# Fitting a nanobody to a bacterial HicB family protein

The nanobody covers a surface of a bacterial HicB family protein where a strand runs beside a helix. The strand offers backbone hydrogen bonds, the helix presents aromatic and acidic side chains, and loops add polar groups at the rim.

Target sequence: MLKYKNYTGFVQFDDEAMIFHGEVLGLRDVITFRGTTPEEIKKEFEISIDGYLDWCKELGQEPEKPFSGNIHLRLQPDLHAKLAAEAKFNGISLNNYISQTLKQAIQ

Starting nanobody: QLQLVESGGGLVQAGGSMRLSCAASGFPHIYGMGWHRQAPGKQRELVAKIIFSRPYYDDSVKGRFTISRDNTKNTVYLQMNSLKVEDTAVYYCAAKRSPGDDDPEYWGQGTQVTVSS

Modelled complex:
Amino acid sequence: MLKYKNYTGFVQFDDEAMIFHGEVLGLRDVITFRGTTPEEIKKEFEISIDGYLDWCKELGQEPEKPFSGNIHLRLQPDLHAKLAAEAKFNGISLNNYISQTLKQAIQ
Amino acid sequence: QLQLVESGGGLVQAGGSMRLSCAASGFPHIYGMGWHRQAPGKQRELVAKIIFSRPYYDDSVKGRFTISRDNTKNTVYLQMNSLKVEDTAVYYCAAKRSPGDDDPEYWGQGTQVTVSS
Repeated sequence: MLKYKNYTGFVQFDDEAMIFHGEVLGLRDVITFRGTTPEEIKKEFEISIDGYLDWCKELGQEPEKPFSGNIHLRLQPDLHAKLAAEAKFNGISLNNYISQTLKQAIQ
Repeated sequence: QLQLVESGGGLVQAGGSMRLSCAASGFPHIYGMGWHRQAPGKQRELVAKIIFSRPYYDDSVKGRFTISRDNTKNTVYLQMNSLKVEDTAVYYCAAKRSPGDDDPEYWGQGTQVTVSS
């Protein structure tokens, strides 16, 4: 994945078109870019982000932050109880326990 | 080789509907796409544009026309409903690669839309 100014670009190779296709993750606005080489698609990602930022400035609007770190979970009651018990045994909040567990799972 | 190709034009009766398409090829990125039209003896005028995912419309078509964009194919569409004789024009697809309020840098060949009474 590509990173620029706290935005994340997801790149896939399209072997039918023989081109790299990229998309900026986590925004309501859809921003895509393309390139024929890794160097080109990285450049086009950065151009697209700078264009988006300039657009927000022209509108007098704050750029959208792609991932806030806040999520709304619905869990089965049994899982919720187990997580709460584990957090208590470890002496940390439920939120911290869940976050730590998820971090370990995705490394 | 940057190319815009319009399709979907033709003849339609007043009150009818028509859908225009514009496929963009060779563009490594696109800031915005849109449609302009030029009636005989008149200057080319903006109809609708879409910048990233936000649409903008001229007042003369607001509520009747809808612009949309398929970013996976770099294609923009113009759905035209409740067509009037005064909508008769050549419709041009346009694209911009950079921010700003200046005219689009890239243009298609245009497609004729004729609305008969």

Residues are numbered sequentially along each chain, not by an antibody scheme. All structures and binding effects here are computed predictions, not experimental findings. Each mutant is compared with its parent, the best design up to that point.

## CDR1 and CDR2 across the strand and helix

Q: Changing Y to E at position 31, in CDR1, would impair recognition of the target. True?

A: True, predicted recognition is impaired. Binder Y31 rests against target W55, whereas the mutant has no reliable pose. A charged carboxylate probably substitutes poorly for a ring beside tryptophan. The parent stays.

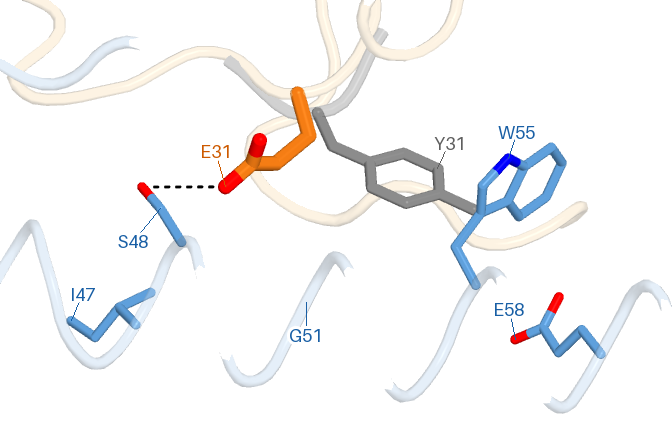
Y to E at position 31, with the old side chain gray, the new one orange, and target residues including I47, W55 and E58 blue. The close-ups each come from a single predicted structure, whose polar contacts are dashed; the discussion ignores those that don't recur across predictions.

Q: What happens to binding with P to Y at position 28 in CDR1, plus S to Y at position 53 and R to M at position 54 in CDR2?

A: Predicted binding deteriorates sharply, and the set is dropped. In the parent, P28 makes a backbone hydrogen bond with target R34, while S53 and R54 both engage target D29. The mutant cannot be placed confidently. Methionine cannot form R54's salt bridge, but no single change can be blamed.

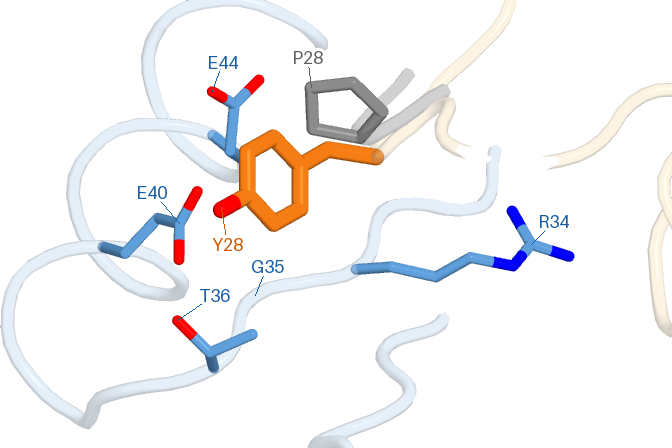
P to Y at position 28, with the mutant laid onto the parent's pose near target R34, T36 and E44.

Q: Should Y to N at position 31 go into the affinity-maturation round?

A: It is optional; predicted binding seems unaffected. Binder N31 gives up the packing against target W55 and hydrogen-bonds to the backbone and side chain of target T32. Binder F27 gains target R34 and T36, but binder P28 and H29 lose contacts, including those with target E44. Gains and losses may cancel, and the parent keeps Y31.

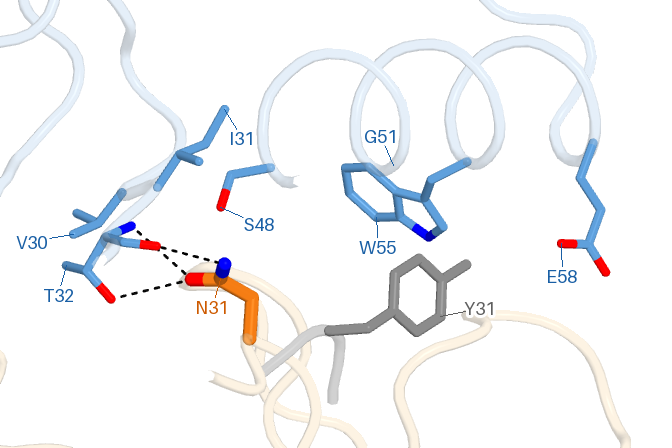
Y to N at position 31, near target T32, S48 and W55.

Q: Is P to D at position 28 expected to enhance or reduce affinity?

A: It is expected to reduce it, so proline stays. Binder P28 lies against target E44, and the mutant yields no trustworthy pose. Aspartate may repel that glutamate or loosen a loop that proline stiffens.

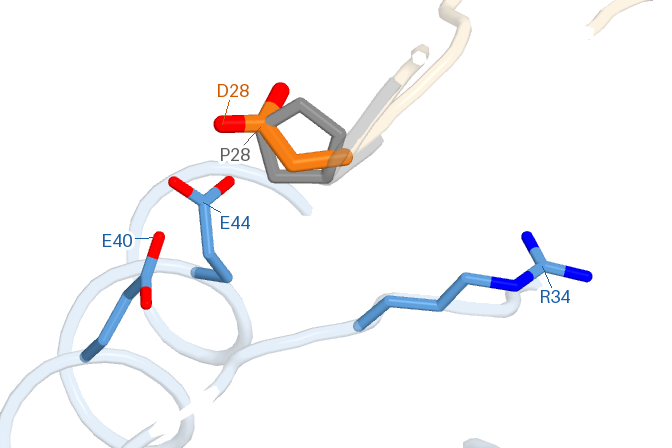
P to D at position 28, near target R34, E40 and E44.

Q: Would I to P at position 51 and R to H at position 54 in CDR2, with G to E at position 100 in CDR3, make the binder better?

A: Probably not; it looks worse in the model and is set aside. In the parent, I51 and R54 lean on target W55, and G100's backbone bonds to target E58. No dependable pose emerges. A distorted CDR2, a lost salt bridge to target D29 or repulsion from target E58 could each contribute.

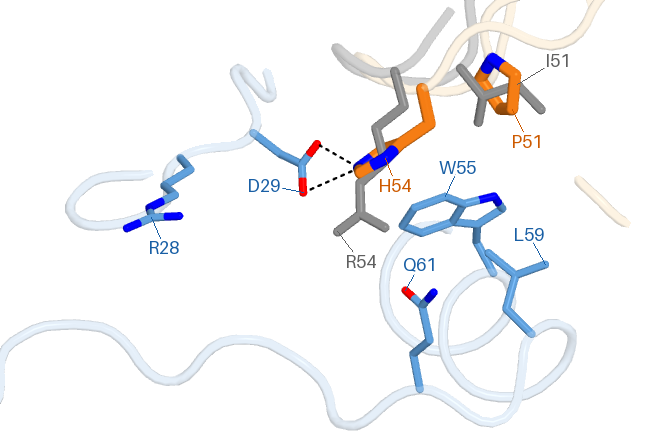
R to H at position 54 and I to P at position 51, near target D29, W55 and Q61.

## CDR2 beside the target's loop and helix

Q: Sort S to G at position 53 into one of three bins: stronger binder, weaker binder or no change.

A: Stronger binder, by prediction, and this mutant becomes the parent. Serine's hydrogen bond to target D29 disappears, and glycine only grazes target V30. However, binder F52 gains a backbone-to-backbone bond with that valine, and binder Y31 moves from target W55 to I47 and G51. Glycine's flexibility plausibly lets the two backbones pair.

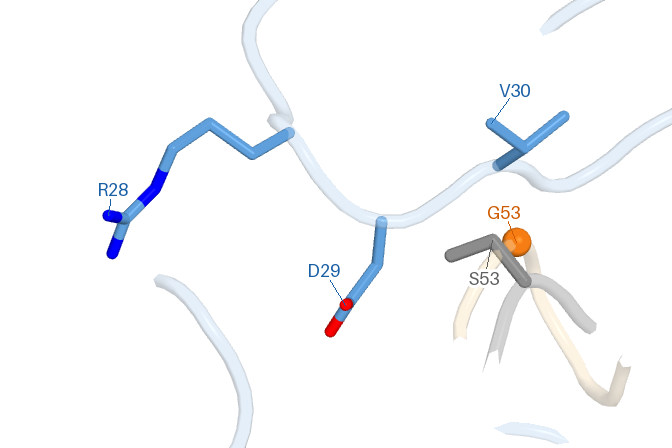
S to G at position 53, near target R28, D29 and V30.

Q: Changing F to H at position 52, in CDR2, would impair recognition. True?

A: True, predicted recognition is severely impaired, so phenylalanine stays. Binder F52 nestles among target I31, G51, Y52 and W55, while the mutant finds no convincing pose. Histidine's smaller, more polar ring probably suits this hydrophobic patch poorly.

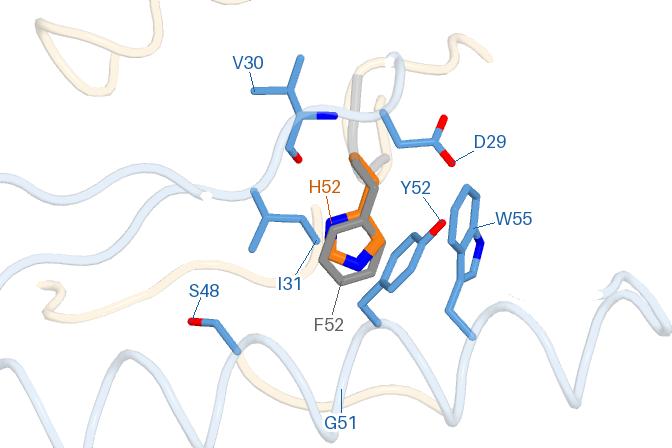
F to H at position 52, near target I31, G51, Y52 and W55.

## The strand edge around target T32

Q: What happens to binding when the G53 parent carries Y to N at position 31?

A: Predicted binding improves, and N31 is carried forward. It trades tyrosine's contacts with target I47 and G51 for hydrogen bonds to target T32. The pose shifts: binder F27 settles on target I19, R34 and G35, while binder P28 and H29 release target E44. This change is neutral alongside S53, so its benefit appears to depend on G53.

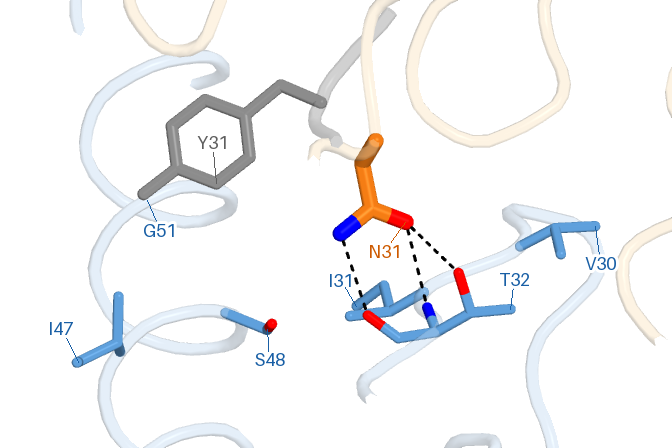
Y to N at position 31, near target T32, I47 and G51.

Q: Should N to D at position 31, R to K at position 54 and, in CDR3, P to L at position 99 go into affinity maturation together?

A: No; they seem to undermine predicted binding badly. In a shifted pose, binder D31 loses the bonds to target T32, perhaps because aspartate's side chain cannot donate a hydrogen bond. Binder K54 keeps the salt bridge to target D29, and binder L99 meets target G51 instead of W55 and E58. Their separate effects are unresolved.

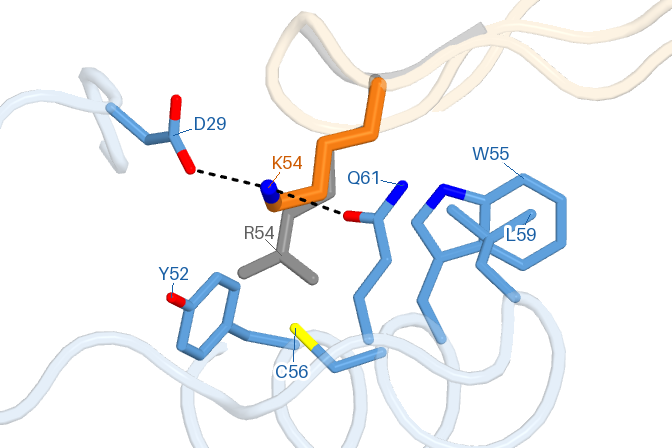
R to K at position 54, with the parent laid onto the new pose near target D29, W55 and Q61.

Q: Is combining G to Y at position 26 in CDR1, N to S at position 31 and G to R at position 53 expected to enhance or reduce affinity?

A: It is expected to reduce it greatly, and the parent stays. Binder G26 and G53 only brush target R34 and V30 respectively, and the mutant's placement is uncertain. Bulk replacing either glycine, or serine's shorter reach toward target T32, might be responsible.

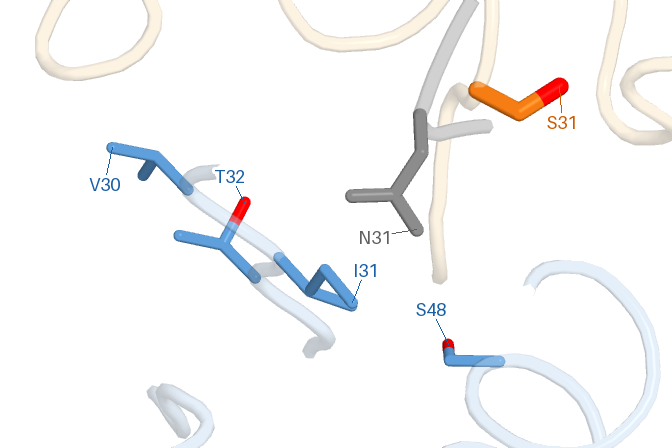
N to S at position 31, near target V30, T32 and S48.

Q: Would N to T at position 31 alone make the binder better?

A: Probably not; the prediction is much worse, so asparagine stays. Binder T31 holds no lasting contact, and the bonds from this position to target T32 vanish. Binder F27 loses packing as P28 and H29 resume their earlier contacts. A short, branched hydroxyl side chain apparently cannot replace the amide.

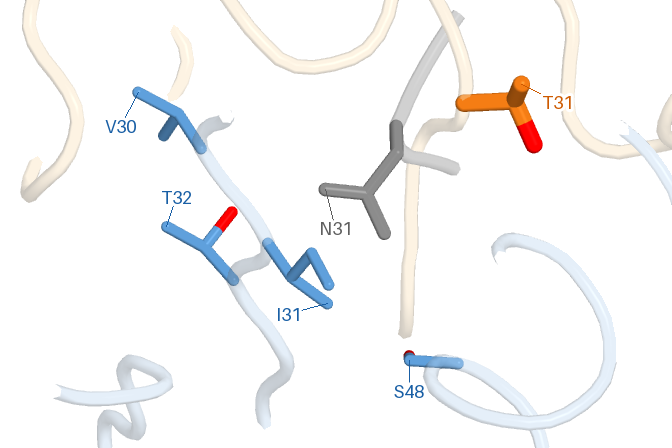
N to T at position 31, near target V30, T32 and S48.

## Other loop positions around the interface

Q: Where does P to I at position 28 belong: stronger binder, weaker binder or no change?

A: Weaker binder, by a wide predicted margin, and the mutant is dropped. Neither residue steadily touches the target, yet binder F27 loses target R34 and G35. The effect may run through the shape of CDR1.

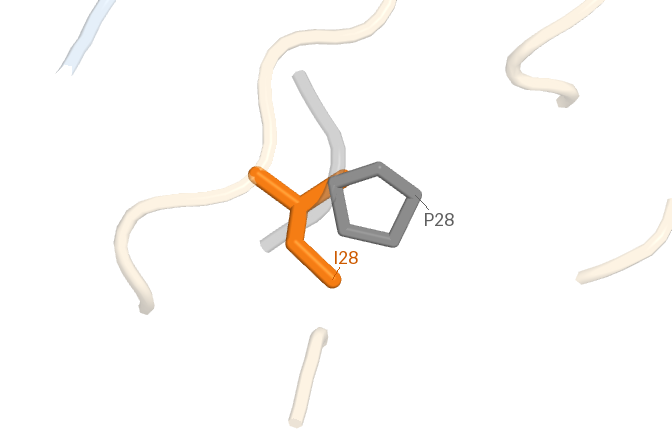
P to I at position 28, with no target residue close enough to draw.

Q: Together, I to G at position 51, G to T at position 53 and P to L at position 99 would impair recognition. True?

A: True, modelled recognition suffers heavily, and the parent stays. Binder I51 and P99 both press against target W55, and the mutant has no credible pose. Less packing there or a stiffer position 53 could explain it.

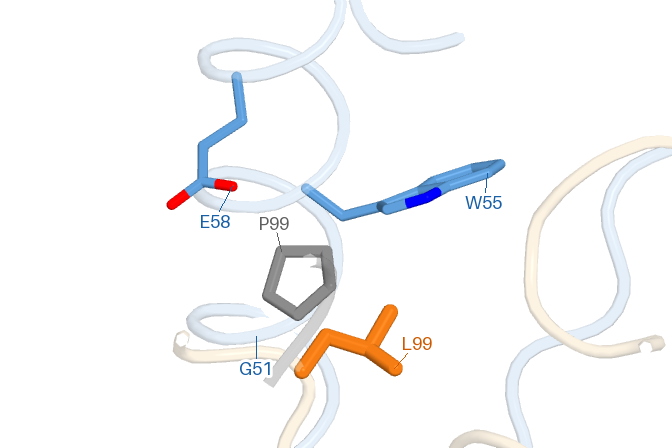
P to L at position 99, with the mutant laid onto the parent's pose near target G51, W55 and E58.

Q: What happens to binding with R to W at position 97, in CDR3?

A: Predicted binding deteriorates greatly, so arginine stays. Binder R97 scarcely reaches target I47, whereas tryptophan lies against target R34 in a shifted pose. New contacts form with target Y52 and W55, but binder F27 leaves target I19, G35 and T36. The large ring may favor a poorer overall fit.

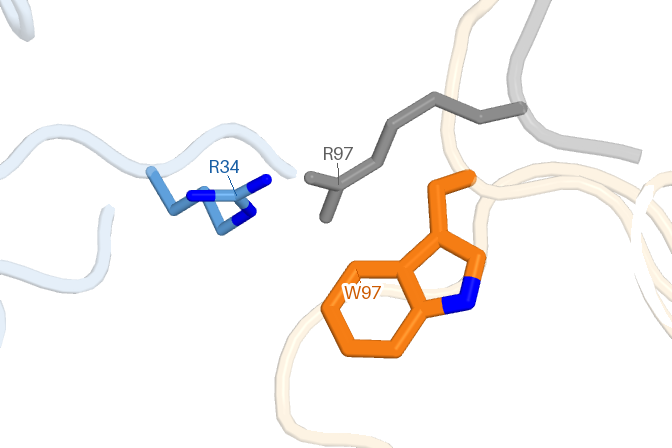
R to W at position 97, with the parent laid onto the new pose near target R34.

Q: Should P to I at position 28, H to T at position 29 and G to V at position 32, all in CDR1, go into affinity maturation?

A: Yes; together they seem to boost predicted binding, and all are kept. Binder T29 gives up histidine's bonds to target T32, stays against target F33, and bonds to target E44 and the backbone of target R34. Binder I30 gains a backbone bond to target T32, and binder N31 a bond to target S48. Binder I28 only skims target R34, and binder V32 has no stable contact. Since I28 alone is harmful, one or both companions probably compensate.

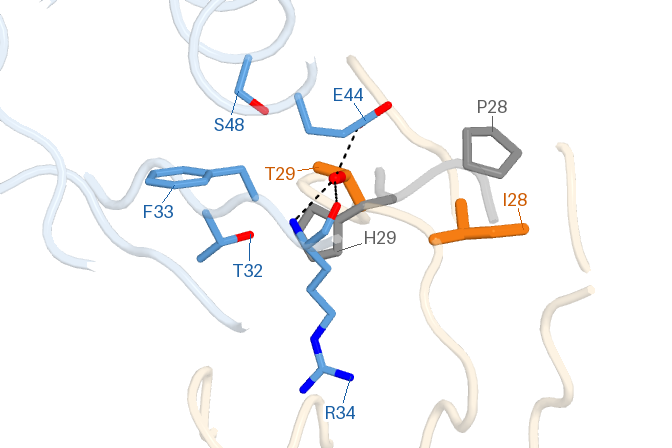
H to T at position 29 and P to I at position 28, near target T32, F33, R34 and E44.

Q: Is G to P at position 53 expected to enhance or reduce affinity?

A: It is expected to reduce it steeply, so glycine stays. Binder G53 has only glancing contact with target V30, and the mutant cannot be positioned reliably. Proline's rigid ring probably prevents the backbone shape that pairs binder F52 with that valine.

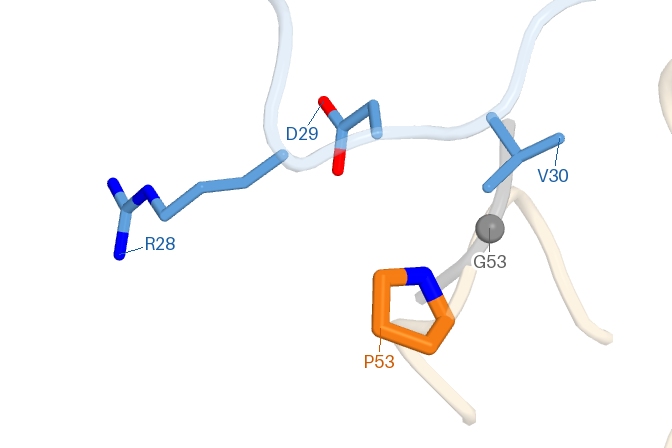
G to P at position 53, near target R28, D29 and V30.

## The whole interface

The best design, predicted to bind far better than the start, carries I28, T29, N31, V32 and G53.

Its sequence: QLQLVESGGGLVQAGGSMRLSCAASGFITINVMGWHRQAPGKQRELVAKIIFGRPYYDDSVKGRFTISRDNTKNTVYLQMNSLKVEDTAVYYCAAKRSPGDDDPEYWGQGTQVTVSS

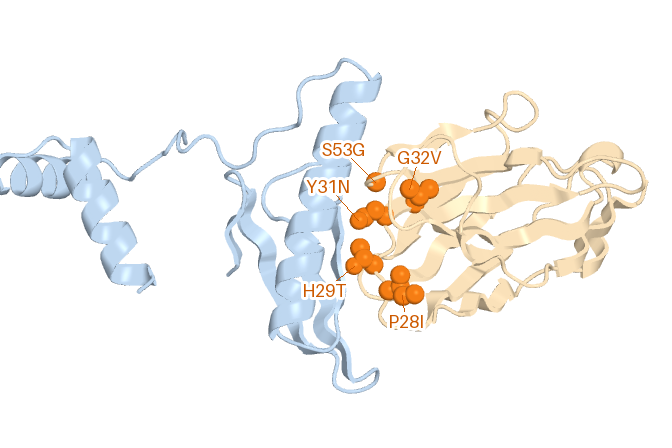
The final complex, with the target pale blue, the binder pale orange and side chains that differ from the start as orange spheres.

Along the target's strand, the predictions favor hydrogen bonding: an asparagine amide at binder position 31 facing target T32 and, as part of a set with binder I28 and V32, threonine at position 29. On the helix, they favor a nonpolar aromatic ring at binder position 52, helped by flexible glycine at 53. Binder I51, R54 and P99 surround target W55, and binder R54 and R97 form salt bridges with target D29 and E44 respectively, although of these binder positions only 97 is tested alone.

The predictions disfavor acids at binder positions 28 and 31, threonine at 31, histidine at 52, proline at 53, tryptophan at 97, and isoleucine at 28 on its own. They also favor judging each change in context, since a neutral or harmful one can belong to a better design once other loop residues differ.